Q: What are the two sequences?

A: The target is 2-amino-4-hydroxy-6-hydroxymethyldihydropteridine pyrophosphokinase from Idiomarina: MQKYLCSLGSNIEPQSHFPKARAALEALSGNISFSRNIPTRPVNMNTKRDFLNALFIIQTSMSAEQLKQEFNRIEEALGRDRSDPQRSFKDRTIDIDILGKVSDNPKVPDYLTSLLTDLGIAS

The starting design is an 88-residue minibinder: QKFKPQKKKVKKGKYELVVEAELVEVDGVEQIKMTRRDLNTGKEITVYEPADMPKFAFYYLDKNGKLIQLAQVDLKNNTLEVDLSGLQ

Modelled complex:
Amino acid sequence: MQKYLCSLGSNIEPQSHFPKARAALEALSGNISFSRNIPTRPVNMNTKRDFLNALFIIQTSMSAEQLKQEFNRIEEALGRDRSDPQRSFKDRTIDIDILGKVSDNPKVPDYLTSLLTDLGIAS
Amino acid sequence: QKFKPQKKKVKKGKYELVVEAELVEVDGVEQIKMTRRDLNTGKEITVYEPADMPKFAFYYLDKNGKLIQLAQVDLKNNTLEVDLSGLQ
């Protein structure tokens, strides 16, 4: 069993997509913890869309490669919104990344470091 | 005026859940804290969202890949609604 520190983000209807992404992630592993969701301003981007970001820890027996495949499947399922077939070229409905194993103290993007304490990780 | 803490215990079939919602302040930002606990498995999940939207939802993904809305918090109407009818 490994604990992975991961990130979750969205700039397309995040108030709708975050709860759905969390449900899919919870179904993947019953041992998962989420930080607060925080709004962030994208740096050097020409968008007025709200970004919502969070960190989470998921405990699983899957390898990082297997876990990434599951994250890709979740992203695809939520990115198949019927409203715009070309939206995938610019924005992501949901973006899920593995930052690393918790035991390896992985690098966390600076704009997310405040969320580490929500997960019991010293920052 | 403010959303009051709410707690609902609900049961359907094998599901026996406690769902809670309350406003809390974290680092100067008002958050809606939402917790779901399964009394039969002991599993619990807590989420926080900035309390700058009128409504917040919990979903469940069933074995067939169907998303089911289990709960909704409505900050404007001061309600927590929990609906297990879509489960199983």

Q: Where do they meet?

A: The binder's strands lie against a target helix carrying Gln15, Pro19, Lys20, Arg22, Ala23, Ala24 and Glu26, and reach the neighboring Phe34, Arg36 and Asn37. All structures here, and all gains, losses and ties, are computational estimates rather than measurements. Each variant mutates the template, the best binder so far.

Q: The binder's Arg36 and Glu49 form salt bridges with target Glu26 and Arg22, and its Thr46 grazes target Phe34. Say we introduce Arg36→Asn, Thr46→Trp and Glu49→Ser. Gain, loss or no real change?

A: A large predicted loss, with no reliable placement on the target. Removing both charge pairs is a plausible cause, though the bulky tryptophan may contribute.

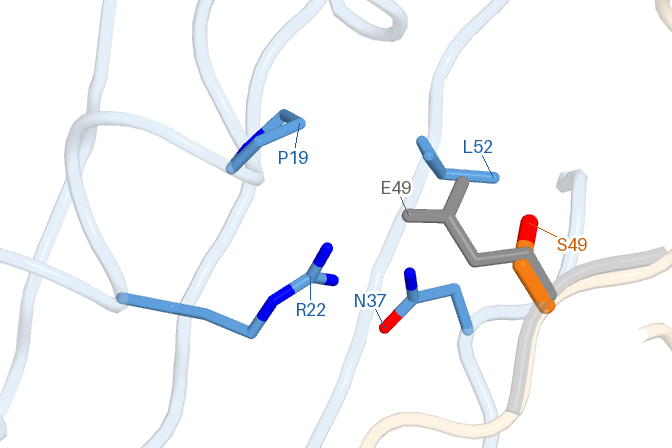
Glu49→Ser overlaid on the template's pose near target Arg22 and Asn37, with the old side chain gray, the new one orange and target residues blue. Only one of the repeated predictions is pictured each time, with dashes for its possible hydrogen bonds; the discussion ignores those that don't recur across predictions.

Q: Binder Val26 rests on target Arg36, Thr46 skims target Phe34, and Met53 meets target Gln15. Would Val26→Ile, Thr46→Val and Met53→Thr improve on the template?

A: No, the predicted change is lateral, so the template stays. The first two keep their contacts, perhaps because their shapes change little. Binder Thr53 hardly reaches target Gln15, and binder Tyr48 loses its backbone hydrogen bond with target Asn37.

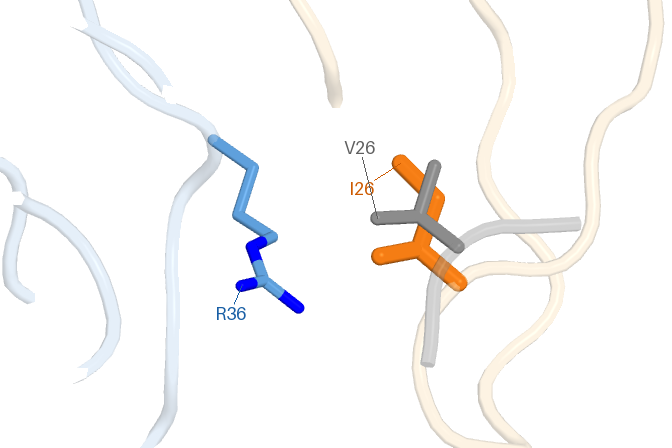
Val26→Ile beside target Arg36.

Q: Binder Glu49 pairs with target Arg22, Tyr59 covers target Pro19 and Lys20, and Leu61 covers target Ala24 and Ala27. Do Glu49→Asp, Tyr59→Lys and Leu61→Gly compromise binding?

A: Yes, severely in the prediction, and the pose is uncertain. Lysine brings positive charge toward target Lys20, while glycine removes a hydrophobic side chain and can destabilize a strand. Either could outweigh whatever the aspartate does.

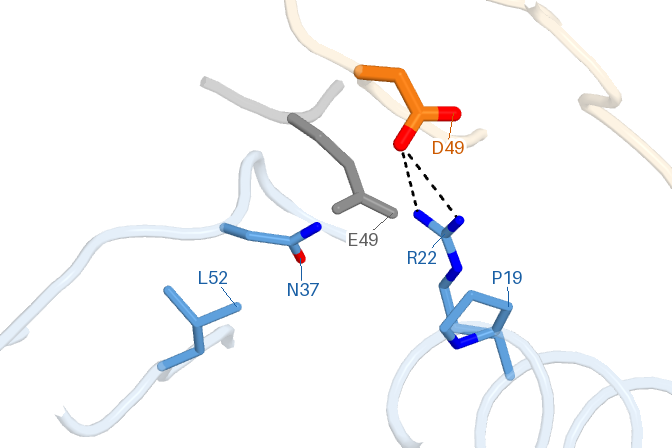
Glu49→Asp with target Pro19, Arg22 and Asn37.

Q: Where does Arg36→Tyr with Tyr59→Leu land, replacing the binder's bridge to target Glu26 and its ring over target Pro19 and Lys20?

A: Far below the template, with no dependable predicted pose. Tyrosine cannot supply the positive charge, and leucine may cover the helix less well than a flat ring.

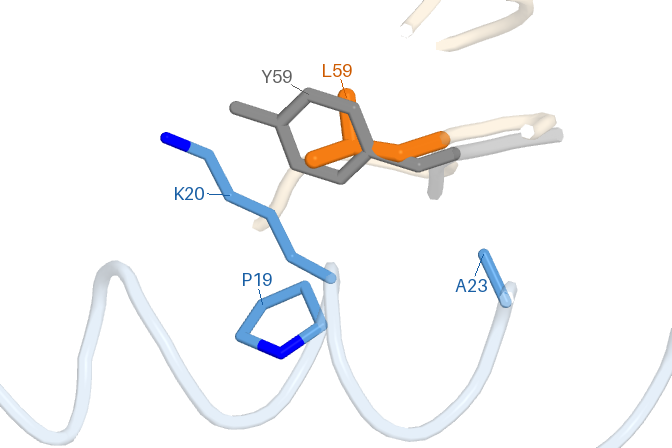
Tyr59→Leu overlaid on the template's pose near target Pro19, Lys20 and Ala23.

Q: Binder Ile45 lies against target Glu26 and Phe34. Does Ile45→Glu do anything to binding when combined with Tyr59→Leu, over target Pro19 and Lys20?

A: Yes, predicted binding weakens sharply, and no clear arrangement emerges. The new acid may repel target Glu26. Tyr59→Leu is shared with the previous variant, but neither isolates it.

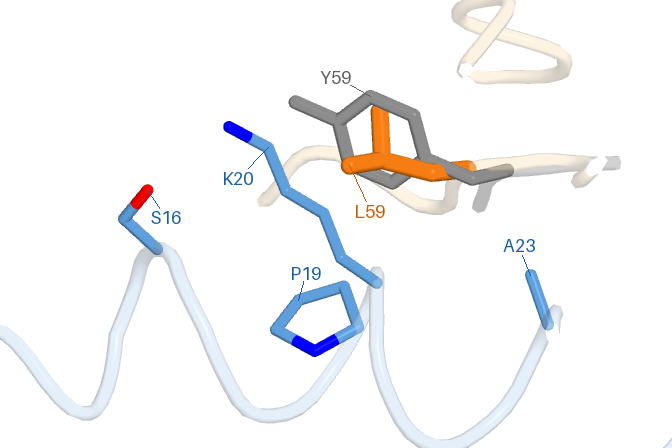
Tyr59→Leu overlaid on the template's pose among target Ser16, Pro19, Lys20 and Ala23.

Q: Binder Tyr48 leans on target Arg36 and bonds backbone to backbone with target Asn37, which binder Pro50 also touches. Say we make Tyr48→Ser and Pro50→Trp. Gain, loss or neither?

A: A heavy predicted loss, without a trustworthy pose. Serine could keep a backbone bond but gives up the ring's packing, and tryptophan may crowd this edge.

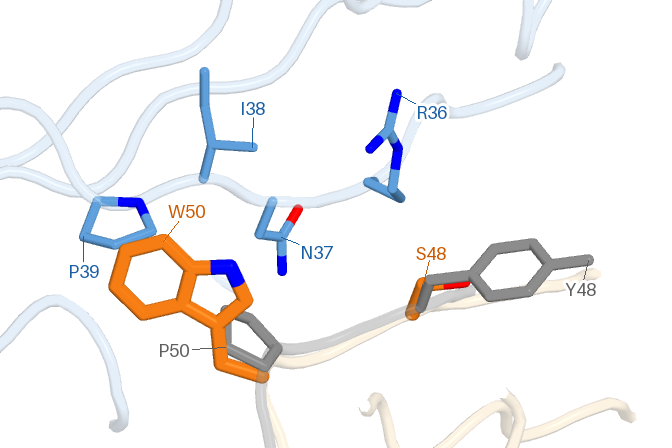
Tyr48→Ser and Pro50→Trp overlaid on the template's pose along target Arg36 to Pro39.

Q: Binder Val47 contacts target Arg22, and Leu61 sits over target Ala24 and Ala27. Would Val47→Glu with Leu61→Phe be an improvement?

A: No, a major predicted setback that leaves the binder's placement unresolved. An acid near arginine looks attractive, but it also sits near binder Glu49, and phenylalanine may be too large against the alanines.

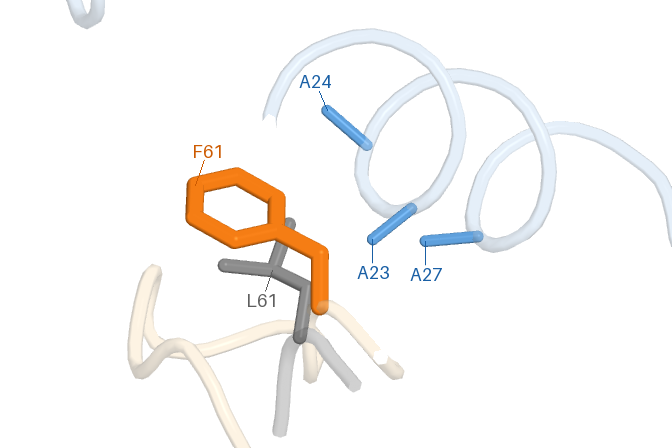
Leu61→Phe facing target Ala23, Ala24 and Ala27.

Q: Binder Met53 touches target Gln15, and Leu67 touches target Lys20. Do Met53→Asn and Leu67→Gly compromise binding?

A: Yes, predicted binding falls steeply, with no convincing pose. Both remove nonpolar surface, and glycine may also loosen its strand.

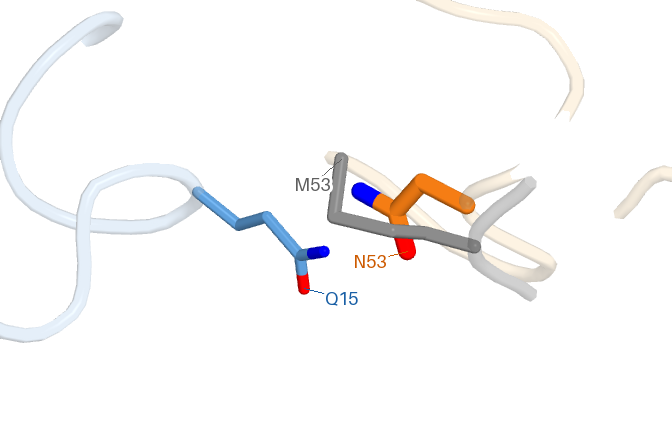
Met53→Asn near target Gln15.

Q: Binder Asp27 forms a salt bridge with target Arg36. Where does Asp27→Gln land when joined by Met53→Phe and Leu67→Phe, at those same Gln15 and Lys20 contacts?

A: Above the template in the prediction, so all three carry forward. Binder Phe67 spreads across target Lys20, Ala23, Ala24 and Leu78, and Phe53 keeps the contact with target Gln15. Binder Gln27 trades the bridge for packing on target Ile38 and Pro39.

Elsewhere, binder Val29 reaches target Pro39 and Leu52. Binder Gln31 hydrogen-bonds to target Asn37's backbone, while Tyr48 loses its bond to that residue and Pro50 its contact. Broader hydrophobic coverage may explain the gain, but no mutation earns sole credit.

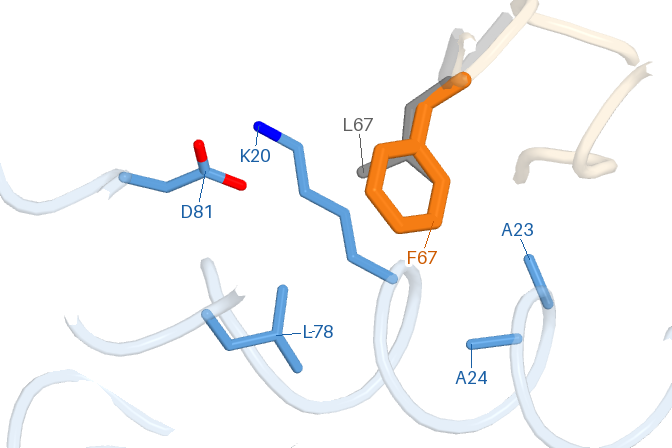
Leu67→Phe among target Lys20, Ala23, Ala24 and Leu78.

Q: Binder Leu61 still covers target Ala24 and Ala27. Does Leu61→Trp do anything alongside Phe67→Gln, which replaces the ring spanning target Lys20 to Leu78?

A: Yes, it greatly weakens predicted binding, and the docking is doubtful. Tryptophan may overfill one spot while glutamine leaves its neighbor poorly covered.

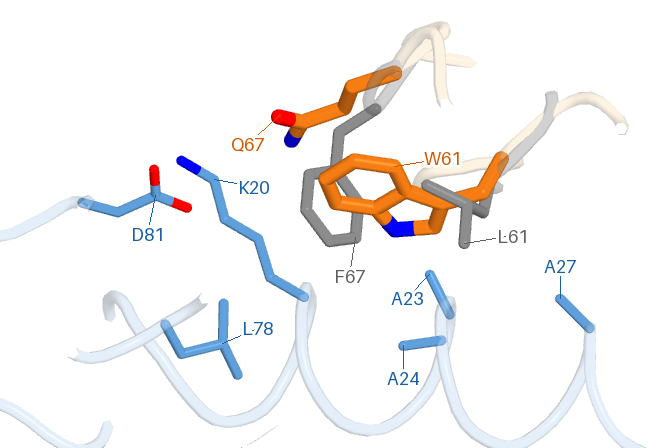
Leu61→Trp and Phe67→Gln overlaid on the template's pose near target Lys20, Ala24, Ala27 and Leu78.

Q: Binder Gln31 hydrogen-bonds with target Asn37. Say we combine Gln31→Arg with Leu61→Arg and Phe67→Leu, over the target's alanines and Leu78. Gain, loss or no change?

A: A large predicted loss, with no settled pose. Arginines near the target's Arg36 and its nonpolar alanines seem poorly matched, and leucine covers less than phenylalanine.

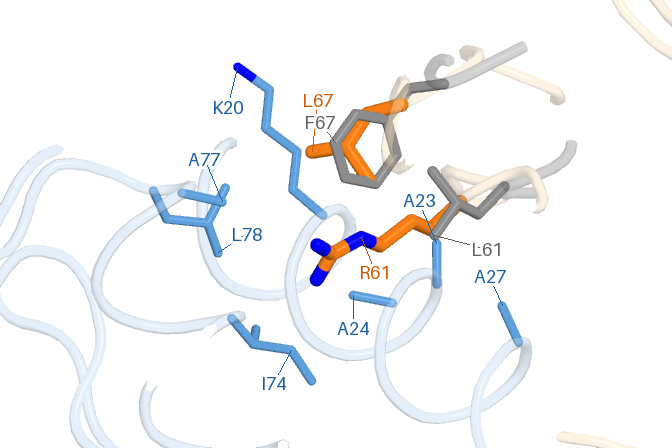
Phe67→Leu and Leu61→Arg with target Lys20, Ala23, Ala24, Ala27 and Leu78.

Q: Binder Tyr59 lies on target Pro19 and Lys20, while Tyr60 only brushes target Ala23. Would Tyr59→Glu and Tyr60→Trp improve things?

A: No, a severe predicted setback, and the complex is poorly defined. Glutamate could in principle pair with target Lys20, but probably cannot replace a ring against proline. The tryptophan's share is unknown.

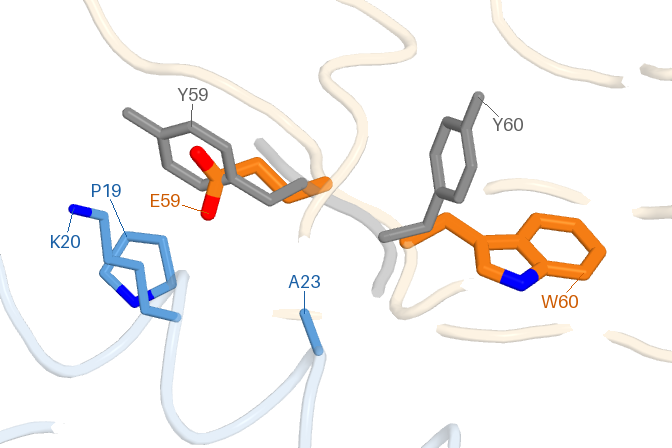
Tyr59→Glu and Tyr60→Trp overlaid on the template's pose near target Pro19, Lys20 and Ala23.

Q: Binder Glu49 now touches target Phe18 and Pro19 besides bridging to Arg22. Do Glu49→Asp and Tyr59→Phe, over target Pro19 and Lys20, compromise binding?

A: No, they are a predicted improvement, and both join the template. Binder Asp49 keeps the bridge and hydrogen-bonds to target Asn37, while Phe59 preserves the ring's contacts. Binder Gln27 and Gln31 engage target Arg36, and Tyr48 regains its backbone bond, although contacts with target Ile38 and Pro39 go.

The shorter acid may let this edge seat better, and the tyrosine hydroxyl seems dispensable. The earlier loss involving Glu49→Asp may therefore reflect its companions.

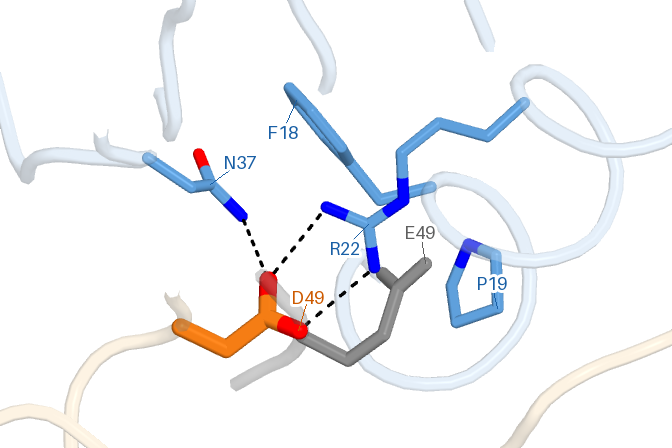
Glu49→Asp with target Phe18, Pro19, Arg22 and Asn37.

Q: Binder Lys43 contacts target Gly30, Pro54 grazes target Gln15, and Phe67 covers target Lys20, Ala23 and Leu78. Where does a variant with Lys43→Ser, Pro54→Arg and Phe67→Gln land?

A: Far below the template, by prediction. Binder Gln67 touches target Lys20 and bonds to its backbone, but misses Ala23 and Leu78. Binder Ser43 scarcely reaches the target, Arg54 finds no lasting partner, and Phe56 leaves target Gln15. One new hydrogen bond apparently cannot repay the lost packing.

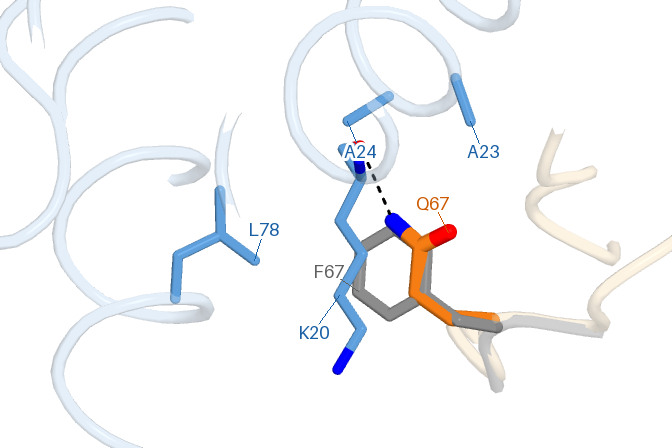
Phe67→Gln beside target Lys20, Ala23, Ala24 and Leu78.

Q: Binder Gln31 rests on target Arg36 and bonds to Asn37's backbone, and binder Phe56 touches target Gln15. Do Gln31→Arg and Phe56→Tyr do anything?

A: Yes, they weaken predicted binding considerably. Binder Arg31 keeps those contacts but sets its charge beside target Arg36, which likely repels it. Binder Tyr56 has no stable contact, Pro50 leaves target Asn37, and Phe53 leaves target Pro14.

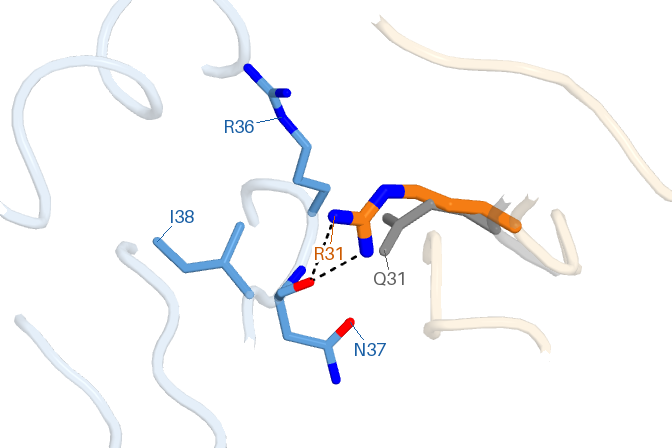
Gln31→Arg near target Arg36, Asn37 and Ile38.

Q: Binder Arg36 bridges to target Glu26, Val47 meets target Arg22, and Phe67 spans target Lys20, Ala23 and Leu78. Say we make Arg36→Tyr, Val47→Phe and Phe67→His. Gain, loss or neither?

A: A large predicted loss. Binder Phe47 adds target Phe34 and Phe56 adds target Leu52, but Tyr36 holds nothing consistently and Phe53 loses target Pro14. Binder His67 retains only target Lys20, with a hydrogen bond to its backbone. The missing bridge and shrunken hydrophobic patch probably outweigh the additions.

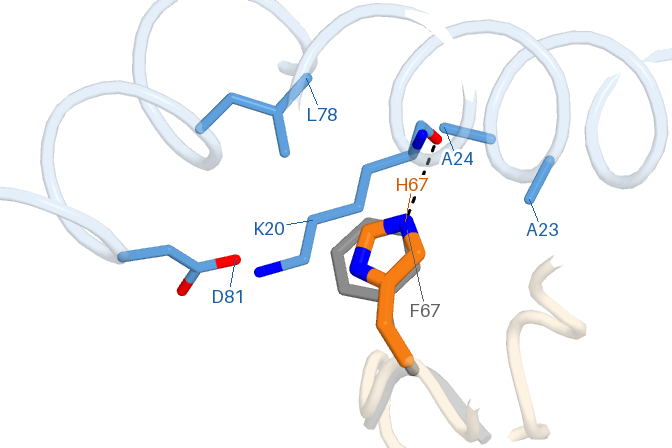
Phe67→His with target Lys20, Ala23, Ala24 and Leu78.

Q: Would Gln31→Arg, Phe56→Ala and Phe67→Leu improve on the template, where Gln31 meets target Arg36 and Asn37, Phe56 meets Gln15, and Phe67 spans Lys20, Ala23 and Leu78?

A: No, a predicted setback, though a milder one. Binder Arg31 again approaches target Arg36, Ala56 loses its hold, Leu67 reaches only target Lys20, and Phe53 leaves target Pro14 and Leu52. Repulsion and reduced packing fit the loss, but the contacts do not explain why it is smaller.

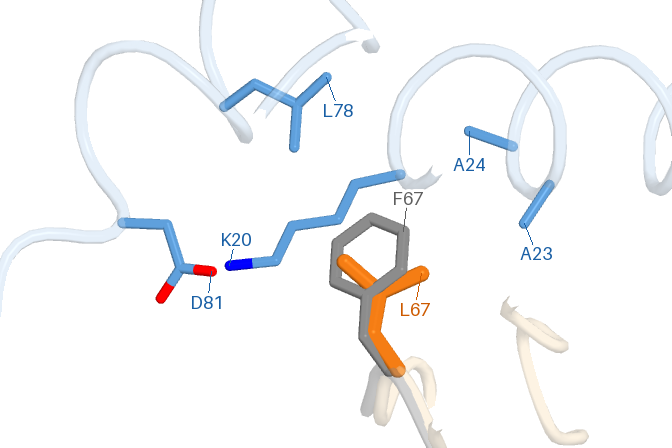
Phe67→Leu near target Lys20, Ala23, Ala24 and Leu78.

Q: Which design is best overall?

A: The one carrying Asp27→Gln, Glu49→Asp, Met53→Phe, Tyr59→Phe and Leu67→Phe. It is predicted to bind far better than the start, with a confidently modelled interface.

Its sequence is: QKFKPQKKKVKKGKYELVVEAELVEVQGVEQIKMTRRDLNTGKEITVYDPADFPKFAFFYLDKNGKFIQLAQVDLKNNTLEVDLSGLQ

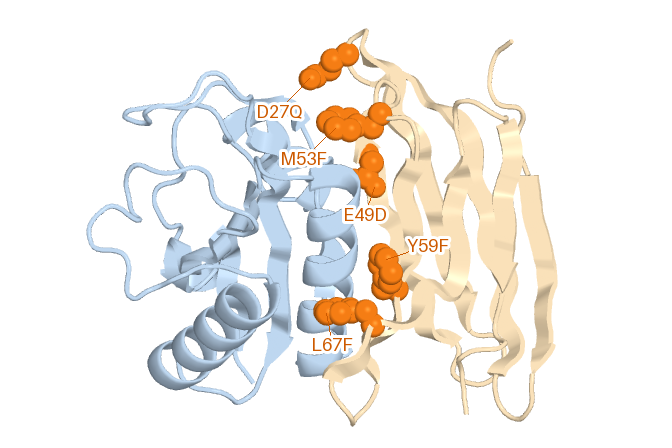
The final complex, with the target pale blue, the binder pale orange and side chains that differ from the start as orange spheres.

Q: What does this target want from a binder?

A: The predictions favor hydrophobic cover along the helix: binder Phe59 on target Pro19 and Lys20, Leu61 on Ala24, Phe67 reaching Ala23 and Leu78, and Phe53 and Phe56 around Gln15. Beside that, they favor complementary charges, with binder Arg36 opposite target Glu26 and Asp49 opposite target Arg22. At the target's Arg36 and Asn37, they favor neutral hydrogen bonding from binder Gln27, Gln31 and the Tyr48 backbone.

They disfavor variants that remove those salt bridges, put like charges together at binder positions 31 or 45, give up the rings at 56, 59 or 67, or replace Leu61 with something tiny, bulky or charged. Since every variant combines mutations, these preferences remain inferences about individual positions.